The target is an HPr family phosphocarrier protein from Anaerofustis.

Target sequence: MIYSTTVKNETGIHARPAKVLVQEASKFVSDIKIKANDISVNCKSIMSVLALGATKGTNVEIDISGEDEKDAYNAIKYLFENNLNEPK

Starting binder sequence: SEEVEKLIKIVEKFLEKVLKVLSKKISEEEREKQLDKLFMQLIDEVDKLPDEYLELVTDLLVKIYKVLKNSNNEEAKEKIKEIVDEFIEKRRNQ

This is the structural model for those sequences.
Amino acid sequence: MIYSTTVKNETGIHARPAKVLVQEASKFVSDIKIKANDISVNCKSIMSVLALGATKGTNVEIDISGEDEKDAYNAIKYLFENNLNEPK
Amino acid sequence: SEEVEKLIKIVEKFLEKVLKVLSKKISEEEREKQLDKLFMQLIDEVDKLPDEYLELVTDLLVKIYKVLKNSNNEEAKEKIKEIVDEFIEKRRNQ
């Protein structure tokens, strides 16, 4: 399953929103990859997510594949719809 | 300040742990796993401080990660120590 969105966080996916995303992704057994800036990385790795350089306005694709992919998709979609737990 | 001193102690402990991991004779995959855990731990600890420190630590971590990707373990240890020492010194002078 693929979820596509745009980073809306004013300072991008920096430490706090990156932590929120990685912690949620780590709850699932599915393989979760995040692609931004022509780089695709493990969404369960904080180092990799920070290295994306996903600033405000960056397009991201999250590729979710595995046994619990539907639950992972819904959880990650919800996080991005709520701005990775940051106020807009 | 008291908060700056807390930040410095947290970052110093983080540096010690990173240098220890880089000194281990382990696979690249196990190294990445251990370093990733240390990065997350640093973020968790700094998240308890004022938000401005978390932004500074984000910049620090990105610099460290770039060194880890582009250097062997011995080069990385030296460069990371320099990066962290400069970060600490800058905080003490503010």
């Amino acid at each position: 399953m693929i979820y596509s969105t745009t980073v809306k966080n004013e300072t991008g996916i920096h430490a706090r929103p990156a932590k929120v995303l990685v912690q949620e992704a780590s709850k699932f057994v599915s393989d979760i990859k995040i692609k931004a800036n022509d780089i695709s990385v493990n969404c369960k790795s904080i180092m990799s997510v920070l290295a994306l350089g996903a600033t405000k306005g960056t397009n991201v694709e999250i590729d979710i594949s595995g046994e619990d992919e539907k639950d992972a998709y819904n959880a990650i979609k919800y996080l991005f719809e709520n701005n990775l737990n940051e106020p807009k | 300040s008291e908060e700056v001193e807390k930040l410095i102690k947290i970052v110093e402990k983080f540096l010690e742990k990173v240098l220890k991991v880089l000194s281990k004779k382990i696979s690249e995959e196990e190294r990445e796993k251990q370093l990733d855990k240390l990065f997350m731990q640093l973020i968790d600890e700094v998240d308890k401080l004022p938000d401005e420190y978390l932004e500074l630590v984000t910049d620090l971590l990105v610099k460290i990660y770039k060194v880890l990707k582009n250097s062997n373990n011995e080069e990385a240890k030296e460069k990371i120590k320099e990066i962290v020492d400069e970060f600490i010194e800058k905080r003490r002078n503010q």

Every structure and outcome described here was computed, and none was measured in an experiment.

## Step 1: position 39

The first mutation was F to N at position 39, in the binder's second helix, where the ring packed against target M47. Compared with the starting design, predicted binding favored the original. N39 still touched M47, but binder L35 and D36 stopped packing on it, and binder M40 shifted from target V22 toward Q23. A polar amide was probably a poor partner for methionine.

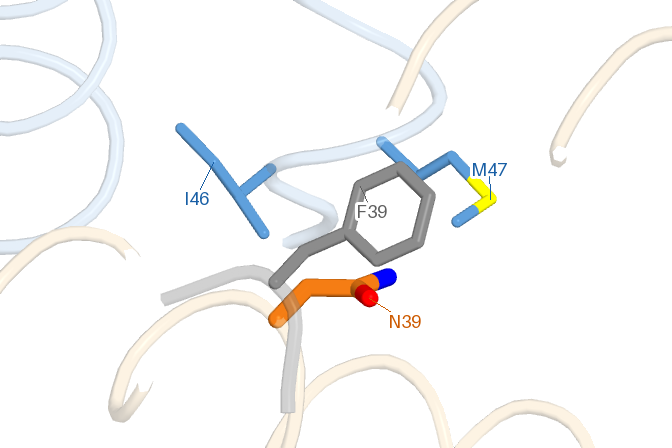
F to N at position 39 near target I46 and M47, with the old side chain gray, the new one orange and target residues blue. Here and below, any dashes link polar atoms that lie close in one sampled model; some don't hold up in repeat predictions, and the text doesn't count them.

## Step 2: position 58

Next came T to S at position 58, in the third helix. T58 packed on target H14 and hydrogen-bonded to the backbone of A15. The change was predicted to help binding, and this variant became the running best. S58 kept the hydrogen bond and packed on A15 instead of H14. Dropping the methyl group may have let the hydroxyl sit more comfortably against that backbone.

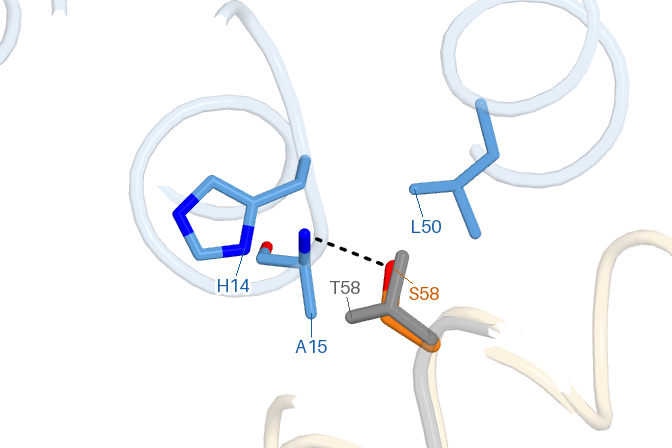
T to S at position 58, with target H14, A15 and L50.

## Step 3: positions 39, 40, 54 and 55

This step combined F to M at position 39, M to Y at 40, L to N at 54 and E to T at 55. On the target, F39 had touched M47, M40 had covered K19, V22 and I46, L54 had packed on A15 and R16, and E55 had hydrogen-bonded to H14.

With these mutations in the running best, modelled binding weakened. M39 stayed on M47, Y40 traded I46 for Q23, and T55 hardly reached H14. N54 left A15 but hydrogen-bonded to H14 and the R16 backbone. The new polar contacts perhaps failed to repay the lost hydrophobic packing.

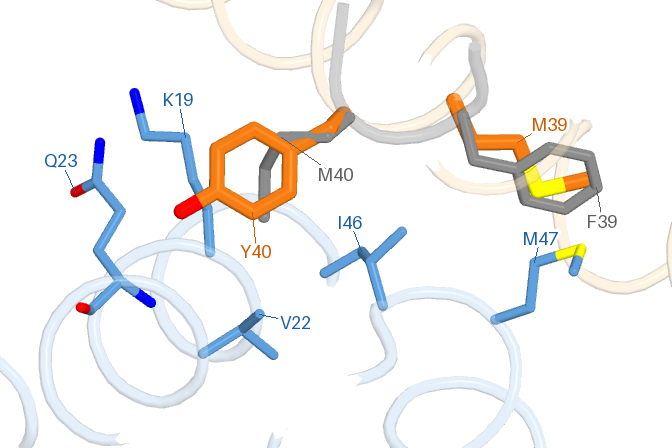
M to Y at position 40 and F to M at 39, with target K19, V22, Q23, I46 and M47.

## Step 4: position 39

Here F to M at position 39 was tested alone, replacing the ring that lay on target M47. Against the running best, it was predicted to give a poorer binder. M39 kept that contact and binder M40 gained one with target Q23, so the contacts did not explain the loss. This mutation may also have contributed to the result of step 3.

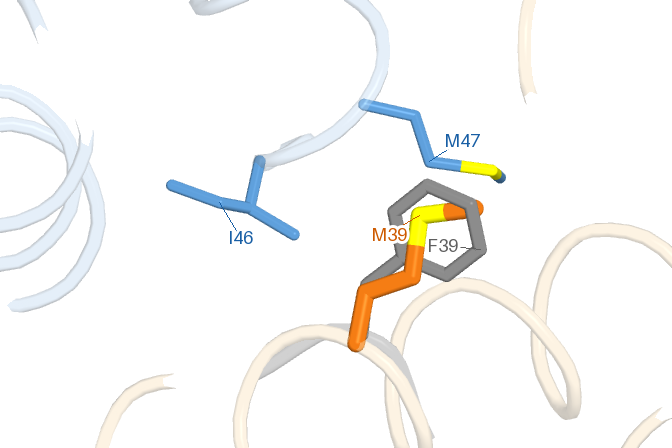
F to M at position 39, beside target I46 and M47.

## Step 5: positions 36, 47, 51 and 62

The mutations were D to N at position 36, D to R at 47, D to E at 51 and V to G at 62. Binder D36 had hydrogen-bonded to target S45 and the backbone of I46 and M47. D47 had formed salt bridges with target R16 and K19, D51 had paired with R16, and V62 had grazed L50.

In predicted binding, the running best won by a wide margin. N36 kept the backbone bonds but lost the bond to S45, E51 still paired with R16, and G62 made no lasting contact. R47 put a positive charge beside K19, making repulsion a likely contributor.

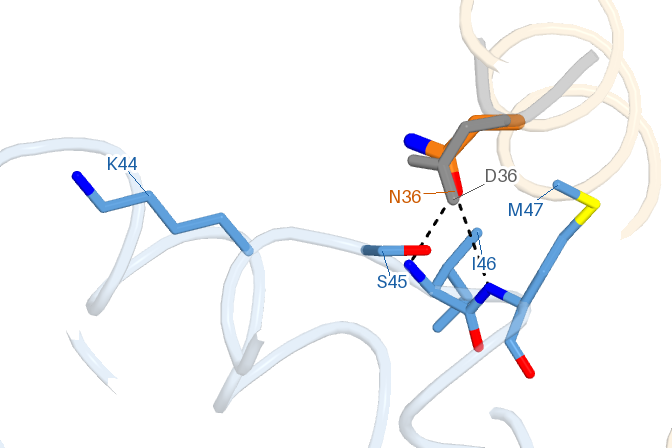
D to N at position 36, with target K44, S45, I46 and M47.

## Step 6: positions 43, 47, 51 and 58

This variant carried I to T at position 43, D to G at 47, D to V at 51 and S back to T at 58. I43 had packed on target A15, K19 and I46, the aspartates had paired with the basic patch of R16 and K19, and S58 had sat on A15.

The set was predicted to hurt binding badly. T43 lost I46, G47 only brushed R16, V51 had no stable partner, and T58 returned to H14. Losing the salt bridges probably mattered, on top of undoing the gain from step 2.

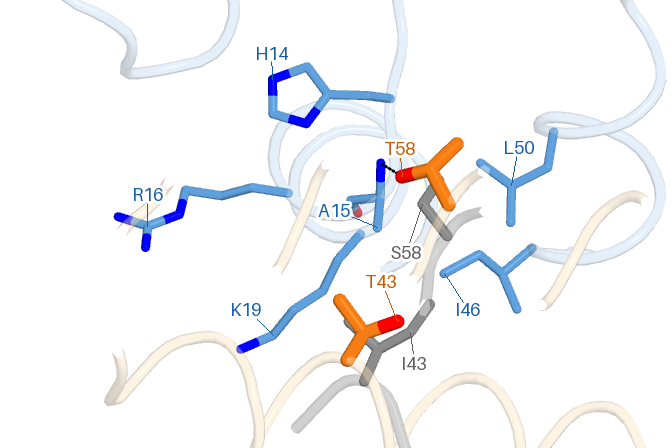
I to T at position 43 and S to T at 58, with target H14, A15, K19 and I46.

## Step 7: positions 47, 54, 58 and 65

The changes were D to E at position 47, L to A at 54, S to P at 58 and Y to H at 65. On the target side, D47 had bridged R16 and K19, L54 had covered A15 and R16, S58 had bonded to the A15 backbone, and Y65 had rested on M47 and A51.

Once they were introduced, computed binding fell sharply. E47 kept the salt bridge to K19 and H65 stayed on M47, but A54 lost contact and P58 scarcely touched A15. Proline has no hydroxyl and tends to distort helices, so it was a plausible cause.

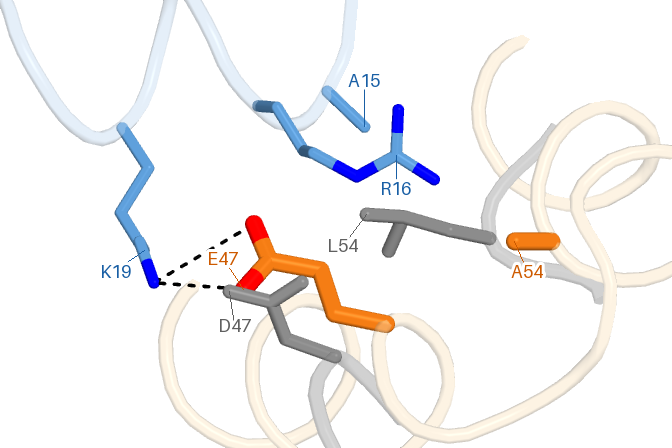
D to E at position 47 and L to A at 54, with target A15, R16 and K19.

## Step 8: positions 40, 43, 47 and 55

This step made M to V at position 40, I to F at 43, D to E at 47 and E to H at 55. M40 and I43 had together covered target A15, K19, V22 and I46, while D47 paired with R16 and K19 and E55 bonded to H14.

The result was predicted to be a much poorer binder than the running best. V40 reached only I46, F43 swapped K19 for L50, and H55 packed on T11. Since E47 kept its salt bridges, the reshaped hydrophobic center looked the likelier problem.

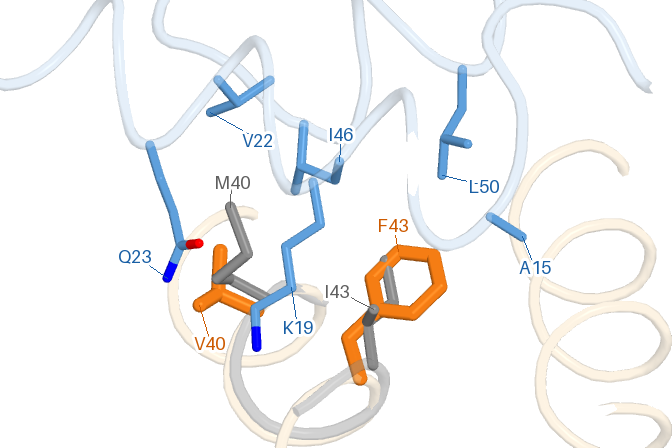
I to F at position 43 and M to V at 40, with target A15, K19, V22, I46 and L50.

## Step 9: position 61

L to F at position 61 replaced a third-helix leucine that packed on target L50. The predicted advantage lay heavily with the running best. F61 touched both M47 and L50, but binder S58 stopped packing on target A15. The bulkier ring may have wedged the surfaces apart despite its extra contact.

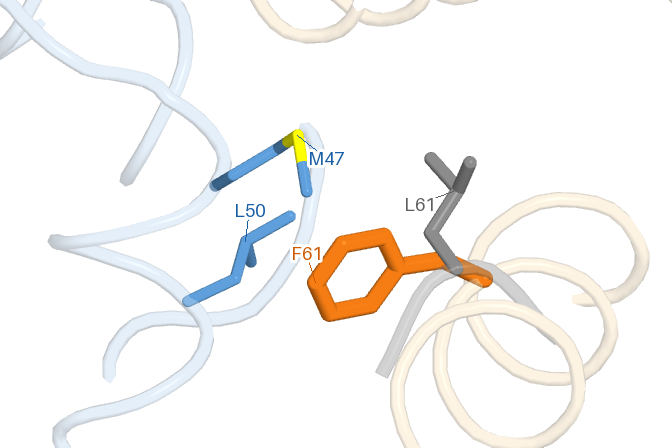
L to F at position 61, with target M47 and L50.

## Step 10: position 65

Y to H at position 65 was tried alone, changing the ring that lay on target M47 and A51. The change was about neutral for predicted binding and was not kept. H65 held M47 and let go of A51, suggesting that the A51 contact added little and that this mutation was not the main trouble in step 7.

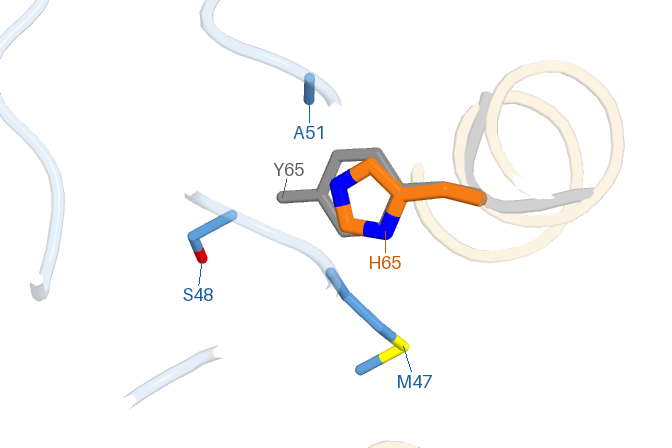
Y to H at position 65, with target M47, S48 and A51.

## Step 11: position 81

K to R at position 81 altered a fourth-helix residue with no lasting target contact. Modelled binding was essentially unchanged, and the lysine stayed. R81 did not engage the target either, as suited a conservative swap away from the interface.

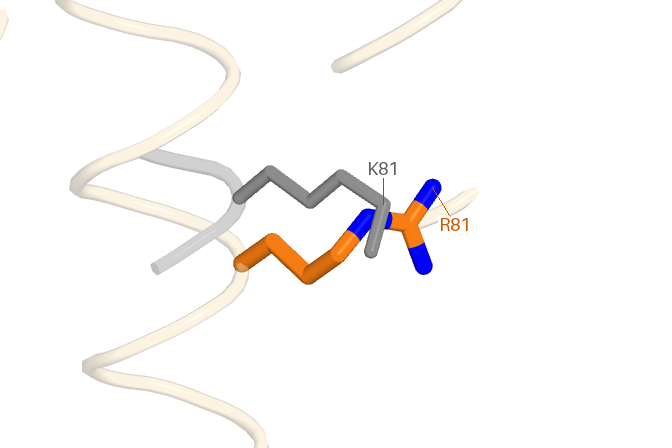
K to R at position 81, with no target residue near enough to be drawn.

## Step 12: positions 43, 55, 65 and 68

The mutations were I to K at position 43, E to K at 55, Y to F at 65 and L to F at 68. I43 had packed on target A15, K19 and I46, E55 had bonded to H14, Y65 had covered M47 and A51, and L68 had skimmed M47.

They were predicted to leave a far poorer binder. The complex could not be modelled reliably, so no new contacts could be assigned. Placing lysine at a hydrophobic site beside target K19 was one possible cause.

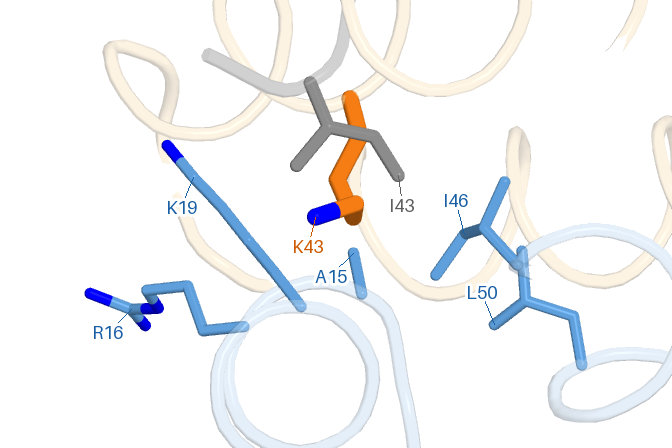
I to K at position 43, with target A15, R16, K19 and I46.

## Step 13: positions 44, 51, 54 and 58

This variant had D to E at position 44, D to V at 51, L to I at 54 and S to Y at 58. D44 and D51 had paired with target K19 and R16 respectively, L54 had packed on A15 and R16, and S58 had bonded to the A15 backbone.

On predicted binding, the running best came out ahead. E44 bonded to Q23 instead, V51 merely packed on R16, and I54 kept the leucine's contacts. Y58 spread over H14, A15 and L50 without the backbone bond. The added packing apparently did not replace the lost polar interactions.

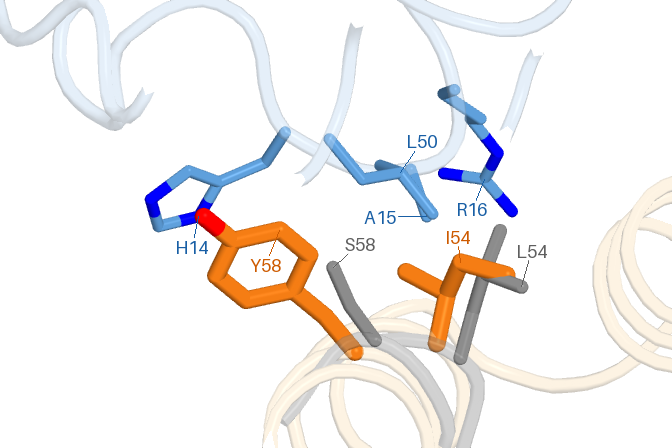
S to Y at position 58 and L to I at 54, with target H14, A15, R16 and L50.

## Step 14: positions 36, 39, 43 and 65

Here the changes were D to N at position 36, F to Y at 39, I to F at 43 and Y to W at 65. D36 had gripped the target's S45 to M47 stretch, F39 and Y65 had both packed on M47, and I43 had touched A15, K19 and I46.

Together they hurt predicted binding. N36 bonded to the K44 and I46 backbone, Y39 added I46, F43 added L50, and W65 kept the tyrosine's partners. Meanwhile binder S58 lost its bond to target A15 and L61 slid from L50 to M47, so the larger rings may have displaced the third helix.

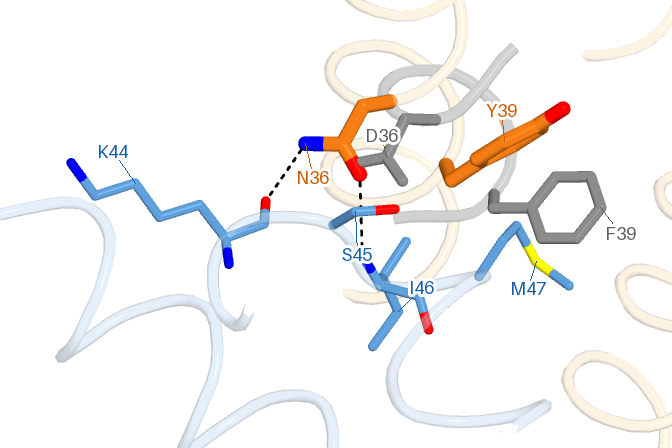
D to N at position 36 and F to Y at 39, with target K44, S45, I46 and M47.

## Step 15: positions 39, 43, 61 and 62

This step brought F to I at position 39, I to L at 43, L to G at 61 and V to T at 62. F39 had touched target M47, I43 had spanned A15, K19 and I46, and L61 and, faintly, V62 had met L50.

In the running best, these mutations weakened computed binding. I39 reached I46 and M47, but L43 kept only I46, G61 lost contact and T62 just grazed L50 and A51. Thinner packing over A15 and L50 was a likely reason.

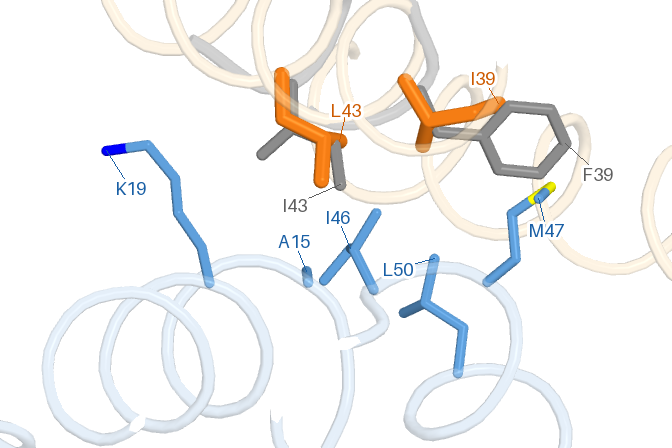
I to L at position 43 and F to I at 39, with target A15, K19, I46, M47 and L50.

## Step 16: positions 36, 39, 40 and 55

The mutations were D to Y at position 36, F to L at 39, M to Q at 40 and E to Y at 55. D36 had bonded to target S45 and the adjacent backbone, F39 had packed on M47, M40 on K19, V22 and I46, and E55 had bonded to H14.

The variant was predicted to bind far more poorly than the running best, and no trustworthy arrangement of the complex emerged. Tyrosine may have been too bulky for the aspartate's site, though the other mutations could have shared the blame.

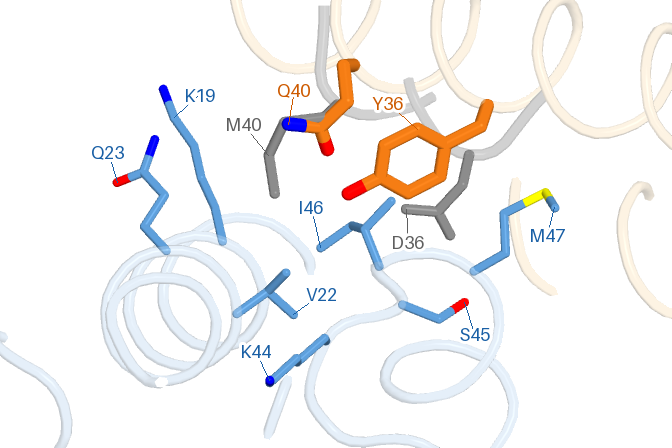
D to Y at position 36 and M to Q at 40, with target K19, V22, S45, I46 and M47.

## Step 17: positions 36, 51, 54 and 61

D to Y at position 36 was now joined by D to S at 51, L to Y at 54 and L to Q at 61. The originals had contacted, in order, the target's S45 to M47 stretch, R16, the A15 and R16 pair, and L50.

The prediction strongly favored the running best, and the binder's placement was again too uncertain to interpret. Y36 was shared with step 16, but this variant also removed an acid facing R16 and put a polar group where leucine had met L50.

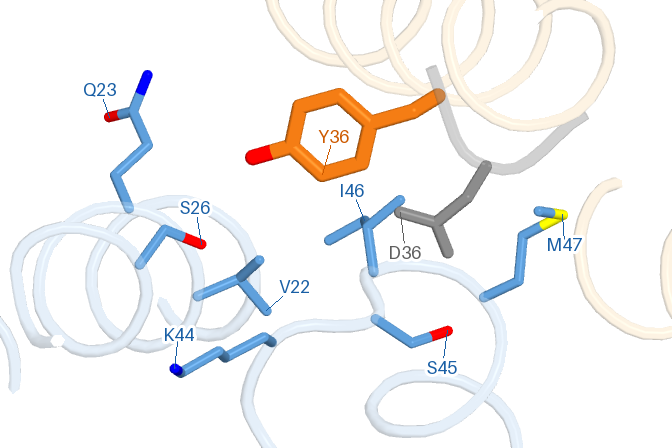
D to Y at position 36, with target K44, S45, I46 and M47.

## Step 18: positions 39, 44, 47 and 55

This variant carried F to A at position 39, D to T at 44, D to E at 47 and E to I at 55. F39 had packed on target M47, D44 had paired with K19, D47 with R16 and K19, and E55 had bonded to H14.

The combination was predicted to help binding and became the running best. A39 still touched M47, T44 hydrogen-bonded to K19, E47 kept the salt bridge to K19 only, and I55 packed on T11 and H14. Binder I64 gained target M47 and Y65 gained S48, while L35 and D36 stopped packing on M47 and S58 on A15. The small alanine may have let M47 settle toward the third helix, but no mutation could be credited individually.

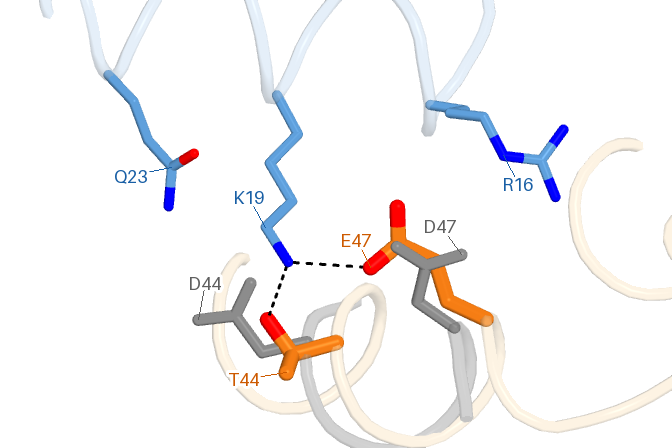
D to E at position 47 and D to T at 44, with target R16, K19 and Q23.

## Step 19: positions 40, 43, 47 and 64

The changes were M to A at position 40, I to V at 43, E to Q at 47 and I to T at 64. M40 and I43 had covered target A15, K19, V22 and I46, E47 had paired with K19, and I64 had packed on M47.

Added to the new running best, they greatly weakened predicted binding. V43 kept the isoleucine's partners, but A40 only brushed K19 and I46, Q47 reduced the salt bridge to a hydrogen bond, and T64 lost M47. Less hydrophobic cover and the missing charge probably both contributed.

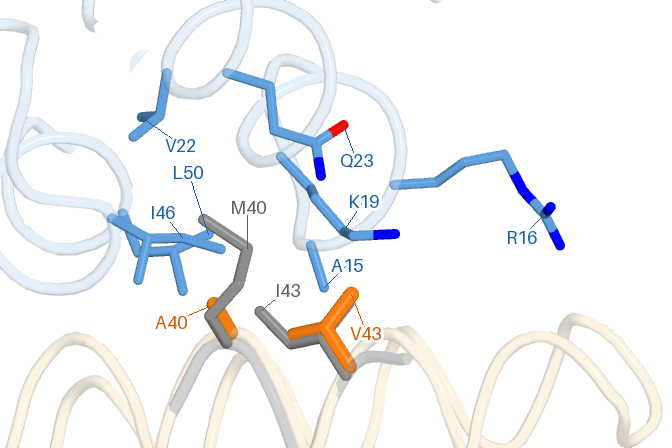
I to V at position 43 and M to A at 40, with target A15, K19, V22 and I46.

## The final design and what the target wants

The best design overall came from step 18 and was predicted to bind better than the start, with a confidently modelled interface. It carried T to S at position 58, F to A at 39, D to T at 44, D to E at 47 and E to I at 55.

Final sequence: SEEVEKLIKIVEKFLEKVLKVLSKKISEEEREKQLDKLAMQLITEVEKLPDEYLILVSDLLVKIYKVLKNSNNEEAKEKIKEIVDEFIEKRRNQ

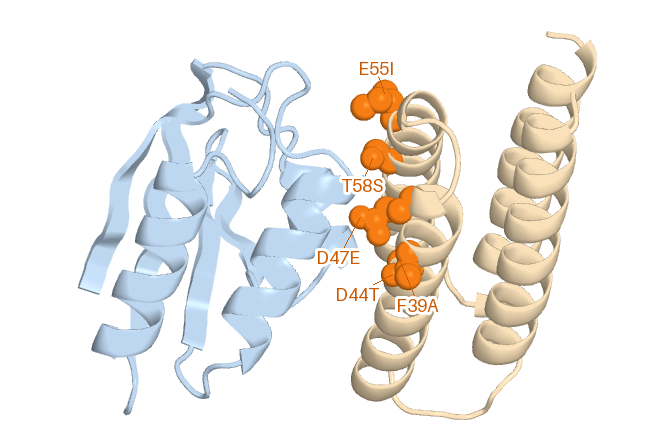
The final complex, with the target pale blue, the binder pale orange and side chains that differ from the start as orange spheres.

The predictions favored a hydrophobic center on the binder's second and third helices: M40 and I43 over target A15, K19, V22 and I46, L61 and V62 on L50, and I64 on M47. Around it, they favored D36 against target S45 and the I46 backbone, acids at 47 and 51 facing K19 and R16, L54 on R16, and a small hydroxyl at 58 for the A15 backbone. T44 near target K19 and I55 on T11 and H14 suited the best design, though much of this picture rested on combined mutations.

Position 39 followed no simple size rule, since asparagine and methionine each did worse than phenylalanine while alanine appeared in the best design. Position 65 tolerated histidine, and 81 tolerated arginine. The predictions argued most directly against phenylalanine at 61. Less directly, they argued against positive charge near target R16 and K19, tyrosine at 36, proline at 58, and shrinking the side chains at 40, 54 and 61.